The target is the cation tolerance protein CutA from Nitrospirota: MKKVSTKVLIIMVTTASQKEAVRIGEEMVNAKLAACANVIPKIQSIYRWKGKTVKAREALLILKSTERGYHALEKAIKAMHTYEIPEIMAISVKEGLDQYMKWVRSEMHI

Our starting design is an 83-residue minibinder: GKATPEQRRTLRRYRRQLEGVLERQLRRFAAGEDKARVSEESHAEGTRIAKRFFKWGKKQPETDEFRRLRREIFLVYVEILLN

The predicted pose of the binder on its target:
């Protein structure tokens, strides 16, 4: 088993609705797969899908987690998500308030 | 509120399925099987069950008891994934 750092990640997940974003966010936090979740309830998505430009009203879920927890988080979200291929992307946090970063790591399942 | 008898039966079935995956995963680790292979196979099996569970669960009337049991079952799946 490879050791992965506890580096903090921001994970962006697009969902079909605010209700779905909240449901997923709550479960990820309760399971300690994320330290916190933020939901942007309405976004306008514009993207290409199967050769066509699609417009949709969606929601954006933002999670704070770690590299160590990422694979479990991704699998859990995929299992819950209504989309077959959900948008799940991680961004490494280069810098942040030390006290906040320590809190994020402390709230995670090791 | 209370989950219906039918909901509780289905919840128990899913719980048993996921607990079975976890138990087998742990037994295979204890038997010395390759950890990466055991994890990969257990995660795939657990995920297949969890997807059906969530798809079914989204169609259900939600009560306090139903939400609590769903969360408990989800945590079994999370444990599979963390191993």
């Amino acid at each position: 088993m490879k050791k992965v750092s506890t580096k903090v990640l921001i994970i962006m997940v697009t969902t079909a609705s605010q209700k779905e974003a909240v449901r997923i966010g709550e479960e990820m936090v309760n399971a300690k797969l994320a330290a916190c979740a933020n939901v942007i309830p309405k976004i306008q998505s514009i993207y290409r899908w199967k050769g066509k430009t699609v417009k949709a009203r969606e929601a954006l879920l933002i999670l704070k987690s770690t590299e160590r927890g990422y694979h479990a988080l991704e699998k859990a979200i995929k299992a819950m998500h209504t989309y077959e291929i959900p948008e799940i992307m991680a961004i490494s946090v280069k810098e942040g308030l030390d006290q906040y970063m320590k809190w994020v790591r402390s709230e995670m399942h090791i | 509120g209370k989950a219906t008898p039918e909901q509780r039966r289905t919840l128990r079935r899913y719980r048993r399925q996921l607990e079975g995956v976890l138990e087998r995963q742990l037994r295979r680790f204890a038997a010395g099987e390759d950890k990466a292979r055991v994890s990969e196979e257990s995660h795939a099996e657990g995920t297949r069950i969890a997807k059906r569970f969530f798809k079914w669960g989204k169609k259900q009337p939600e009560t306090d008891e139903f939400r609590r049991l769903r969360r408990e079952i989800f945590l079994v799946y999370v444990e599979i994934l963390l191993n």

The site on CutA is mostly helical. Target M28, A31, L33, A76, A79 and M80 offer a nonpolar surface, accompanied by charged R23 and E27 and polar N30. The binder lays its second and third helices across it. Every structure and binding effect here is computed, and none is measured. Each mutant is compared with the parent sequence, meaning the best design so far, and swaps are always in the binder.

We begin with K51F+F74M. K51, in helix 2, rests on target A79, while F74, in helix 3, covers target E27, M28, A31, A76 and M80. In this mutant, the predicted interaction is greatly weakened. No reliable bound arrangement emerges, so we cannot read new contacts or blame either swap alone.

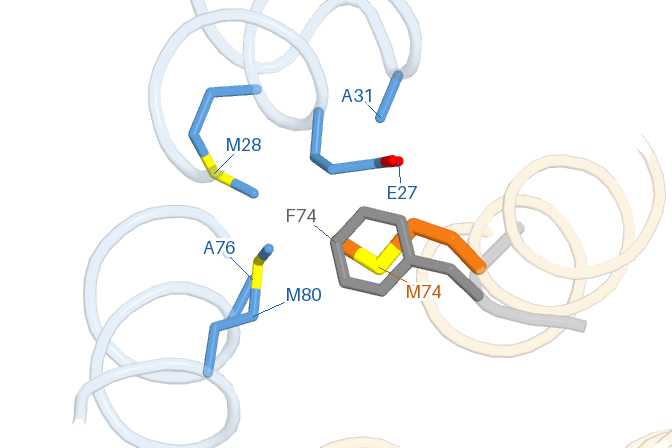
F74M with target E27, M28, A31, A76 and M80, showing the old side chain in gray, the new in orange and target residues in blue. In every panel, a dashed line is a polar contact in that particular model; some don't hold up in repeat predictions, and the text doesn't count them.

Next is K58R, in helix 2, where lysine touches target T82 and the similarly charged R23. Given this swap, we would expect improved binding. Arginine keeps the T82 contact and hydrogen-bonds to the backbone of target M80, probably helped by its longer reach. This becomes the parent sequence.

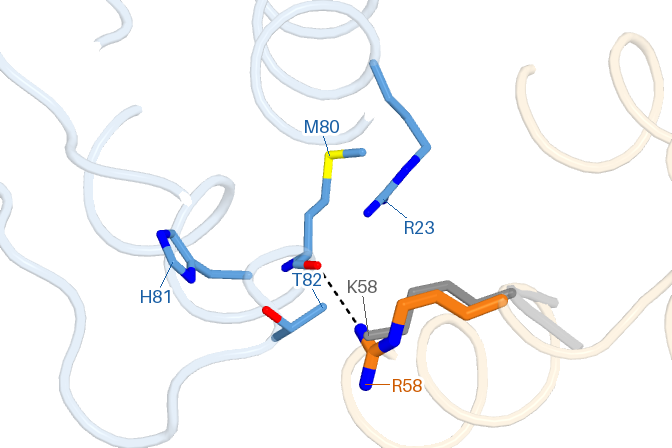
K58R with target R23, M80, H81 and T82.

K2E reverses the charge of a loop residue with no lasting target contact. Predicted binding holds steady. Glutamate also stays clear of the target, which likely explains the indifference.

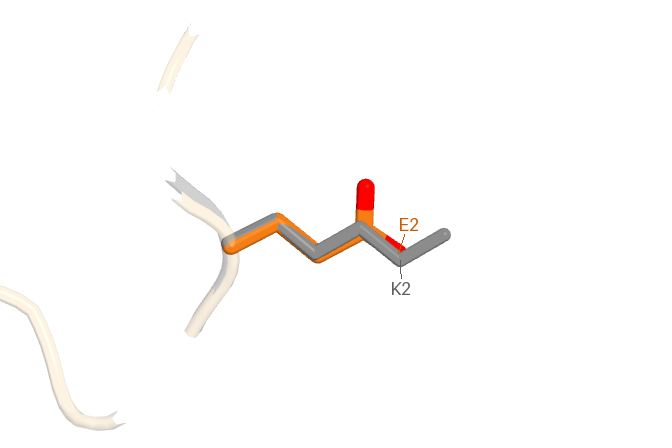
K2E, with no target residue near enough to draw.

R71H replaces a helix 3 arginine that forms a salt bridge with target E27 and leans on N30. In modelled binding, this mutant underperforms the parent sequence. Histidine keeps N30 but offers E27 only a hydrogen bond, and a bridge from binder K51 to target E84 disappears. The lost charge pairs may be the cost.

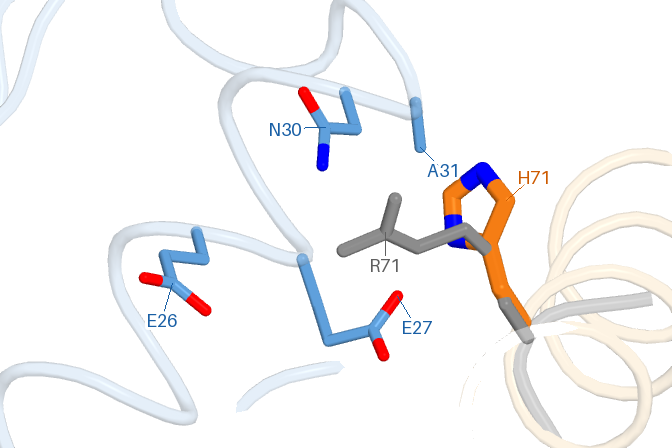
R71H with target E26, E27, N30 and A31.

R71T+L75K changes that same arginine along with a helix 3 leucine resting on target A31. The pair leaves us a binder predicted to be about equally good. Threonine hydrogen-bonds to target E27 and touches N30, while lysine retains A31. Binder R70 now forms a salt bridge with target E27, perhaps compensating. We keep the parent sequence.

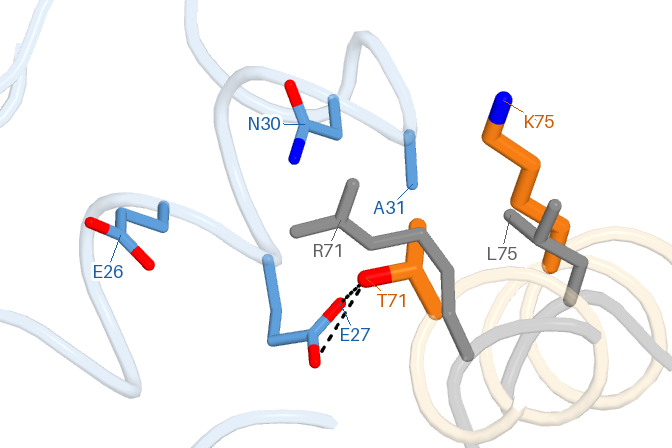
R71T+L75K with target E26, E27, N30 and A31.

R71S puts serine where arginine meets target E27 and N30. The computed interaction is weakened. Serine hydrogen-bonds to E27 but loses N30, and the binder's K51 bridge goes too. As with histidine, no replacement bridge to target E27 appears, a plausible reason for the decline.

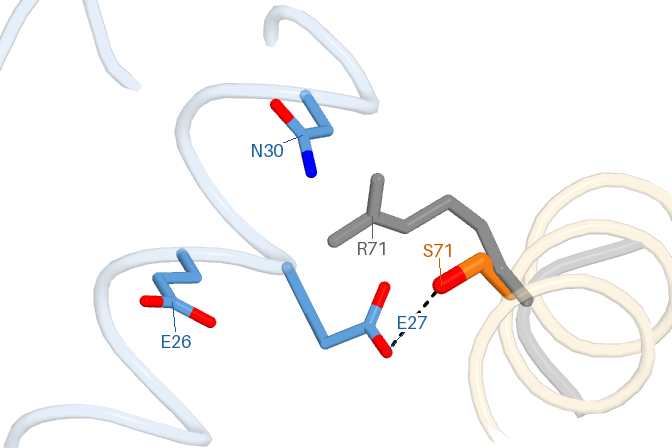
R71S with target E26, E27 and N30.

Now take F74V+L75K. In the parent sequence, phenylalanine touches target E27, M28, A76 and M80, and leucine touches A31. Here binding is expected to improve. Valine contacts only target E27, and lysine just grazes N30. Meanwhile, binder R70 takes over the E27 salt bridge from binder R71. The smaller side chain at 74 may let the helix settle differently, though neither swap is tested alone. Both are carried forward.

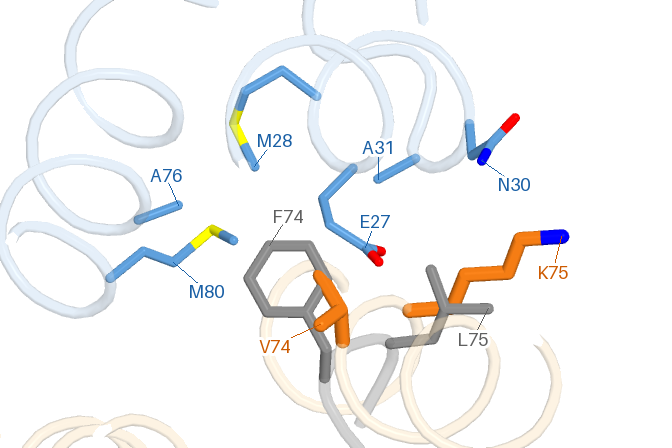
F74V+L75K with target E27, M28, N30, A31, A76 and M80.

E62N alters a loop glutamate that brushes target K19 and R23. Predicted binding deteriorates. Asparagine makes no lasting contact, binder R70 leaves target R23, and binder V74 leaves target E27. A negative charge near those basic target residues may matter more than its light touch suggests.

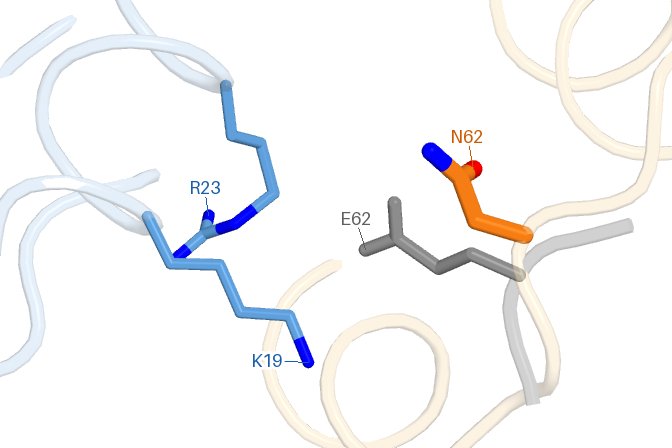
E62N with target K19 and R23.

Y77F removes the hydroxyl from a helix 3 tyrosine lying against target A76 and A79. Modelled binding parallels that of the parent sequence, which we retain. Phenylalanine keeps both contacts, suggesting that the ring does the work.

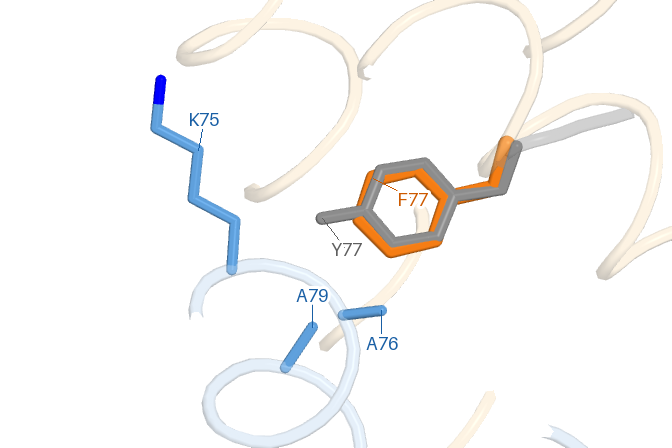
Y77F with target K75, A76 and A79.

R71N+V74N changes an arginine now touching only target N30 and a valine against target E27. The pair leaves a weaker predicted binder. Binder N71 keeps its neighbor, and N74 hydrogen-bonds to target E27. That bond may not repay the cost of taking an amide out of water, but the two swaps cannot be separated.

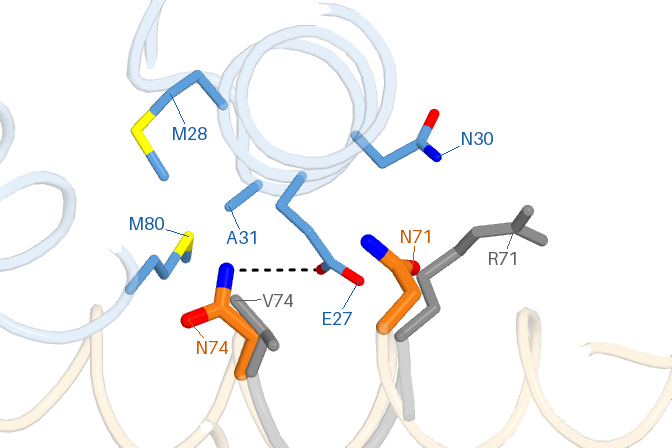
R71N+V74N with target E27, M28, N30, A31 and M80.

In R70D+K75H, the outgoing helix 3 arginine pairs with target E27 and lies against R23, while the lysine grazes target N30. The computed interaction is sharply weakened. Histidine reaches target A31, but aspartate puts a negative charge beside E27. Turning attraction into repulsion is a likely cause, although histidine may contribute.

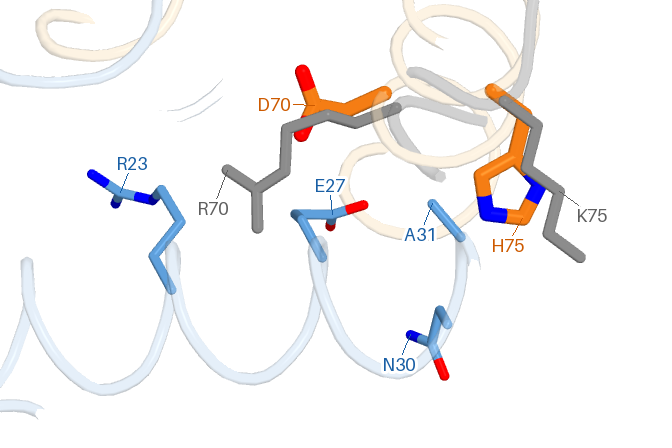
R70D+K75H with target R23, E27, N30 and A31.

V78M lengthens a helix 3 residue seated on target A31 and L33. We would expect greatly diminished binding. Methionine keeps those contacts and adds target M28 and A76, while binder R70 parts from target R23. Touching more need not mean fitting better, and the added bulk may displace the helix.

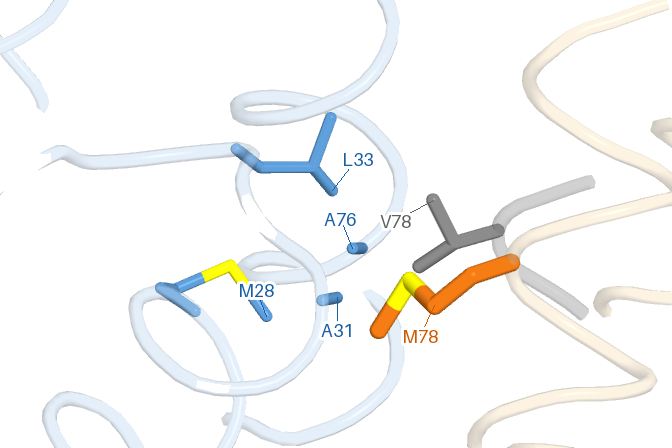
V78M with target M28, A31, L33 and A76.

F54L replaces a helix 2 ring that covers target A79 and M80. Predicted binding deteriorates steeply. Leucine touches the same pair, but binder V74 shifts from target E27 to M80. The broad ring may provide support that leucine cannot.

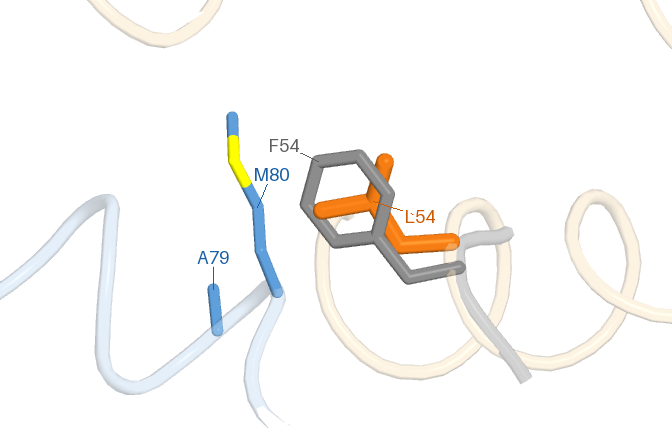
F54L with target A79 and M80.

E62Q+R71F changes the glutamate near target K19 and R23 and the arginine on target N30. In modelled binding, it falls far short of the parent sequence. Phenylalanine keeps N30, while glutamine has no stable partner. The contacts lost elsewhere match those lost with E62N, pointing again to the missing charge, though the ring may add its own penalty.

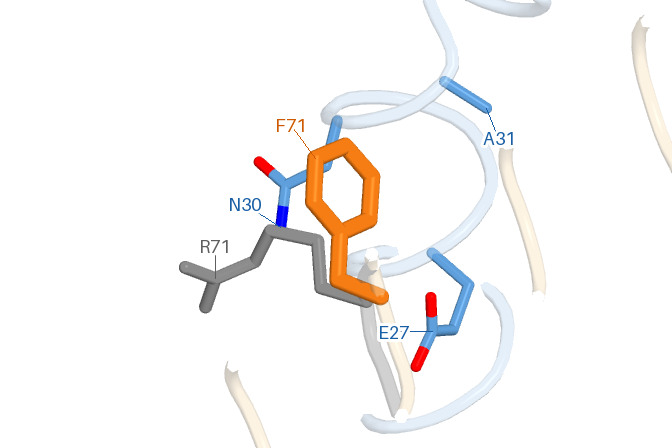
R71F with target E27, N30 and A31.

Y77K substitutes lysine for the ring on target A76 and A79. It leaves a much weaker predicted binder, with no dependable docking geometry. Since phenylalanine is tolerated, this patch presumably prefers a nonpolar ring to a flexible, charged chain.

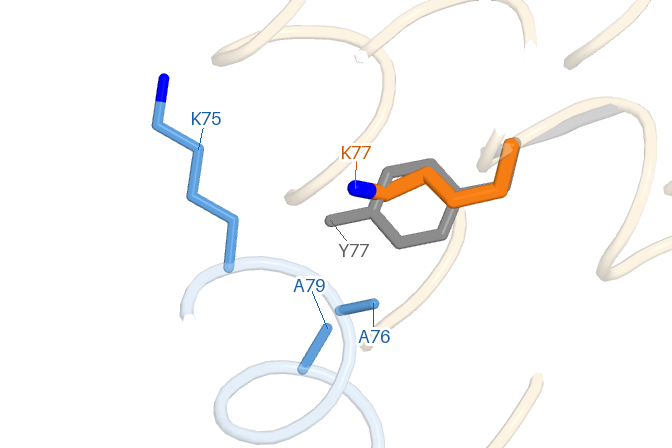
Y77K laid onto the earlier design's pose, with target K75, A76 and A79.

R58I+E62Y removes the arginine that touches target R23, T82 and the M80 backbone, plus the glutamate near target K19 and R23. The computed interaction is severely weakened. Both new side chains lie against target R23. The backbone hydrogen bond and the negative charge are gone, and either loss could matter.

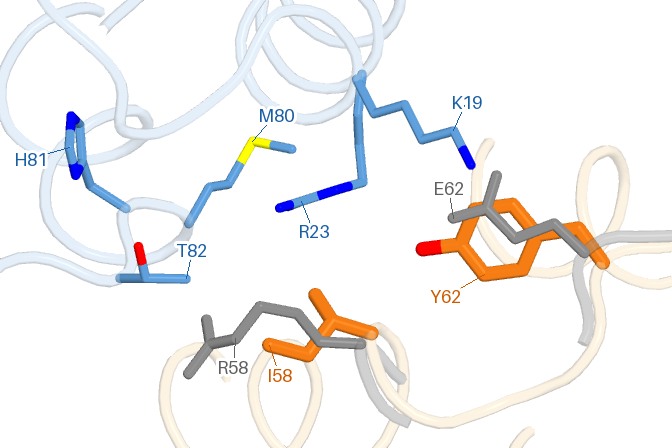
R58I+E62Y with target K19, R23, M80, H81 and T82.

K51E+R71T changes the lysine on target A79 and the arginine on target N30. Given these swaps, we would expect improved binding. Both contacts persist, threonine adds a hydrogen bond to target E27, and binder K75 settles on target A31. With binder R70 supplying the salt bridge, threonine may add its bond at little cost, though the charge reversal at 51 could also help. Both swaps enter the parent sequence.

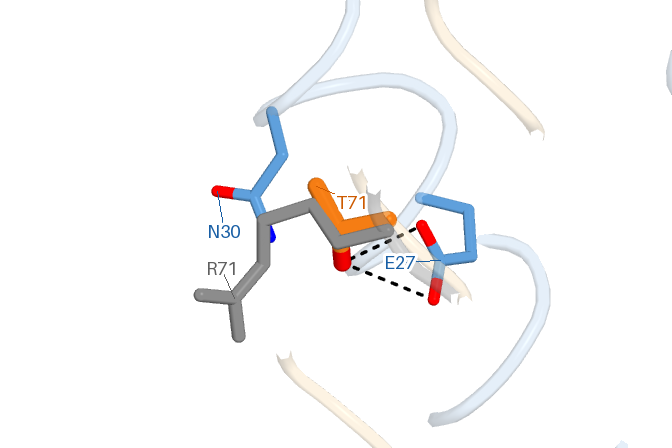
R71T with target E27 and N30.

R58K restores lysine where arginine meets target R23, T82 and the M80 backbone. Predicted binding deteriorates. Lysine holds only T82. It avoids the like charge of target R23 yet still fares worse, supporting the idea that the backbone hydrogen bond matters.

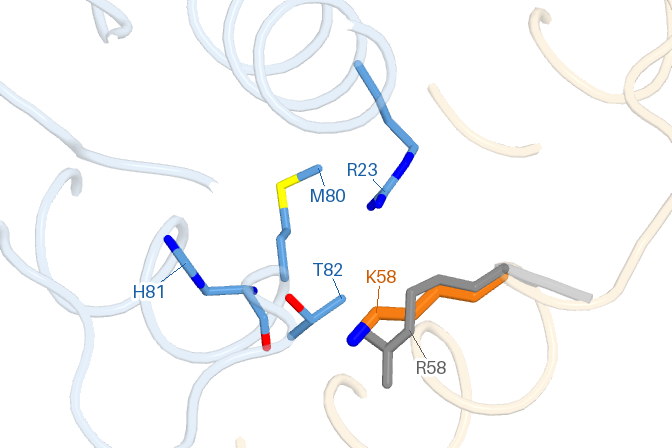
R58K with target R23, M80, H81 and T82.

T71S trims a methyl group from the threonine that hydrogen-bonds to target E27 and touches N30. Modelled binding roughly matches the parent sequence, so threonine stays. Serine hydrogen-bonds to both target residues, suggesting that a small hydroxyl side chain suffices once binder R70 provides the charge pair.

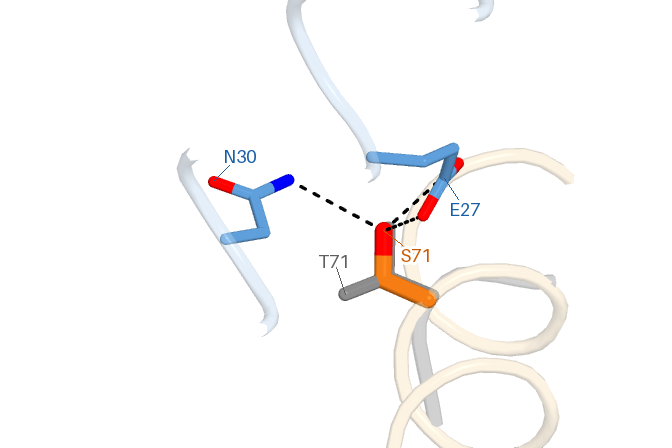
T71S with target E27 and N30.

The best design, predicted to bind far better than the start, carries K51E+K58R+R71T+F74V+L75K: GKATPEQRRTLRRYRRQLEGVLERQLRRFAAGEDKARVSEESHAEGTRIAERFFKWGRKQPETDEFRRLRTEIVKVYVEILLN

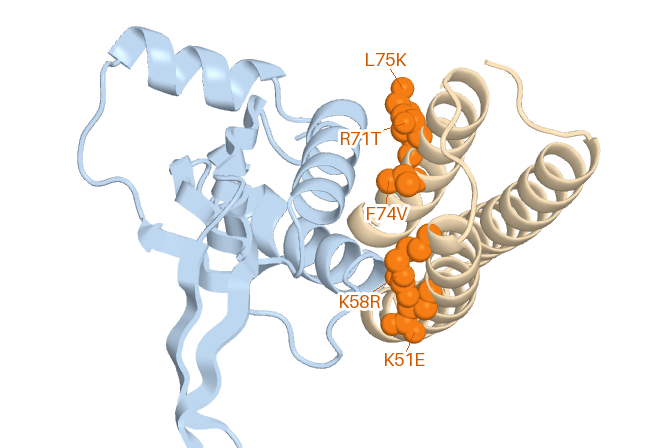
The final complex, with the target pale blue, the binder pale orange and side chains that differ from the start as orange spheres.

So what does CutA want? The predictions favor aromatic rings at binder positions 54 and 77, over target A76, A79 and M80, and a compact valine at 78 against target A31 and L33. They favor arginine at 58 for the target M80 backbone, glutamate at 62 near target K19 and R23, and arginine at 70 paired with target E27. With that pair in place, threonine or serine suits position 71. Binder E51, V74 and K75 are supported only as parts of double swaps, while binder H43, L81 and L82 make contacts that remain untested.

The predictions argue against lengthening the side chain at 78, giving up either ring, shortening 58 or neutralizing 62. They also disfavor leaving target E27 without a positive partner or facing it with another acid.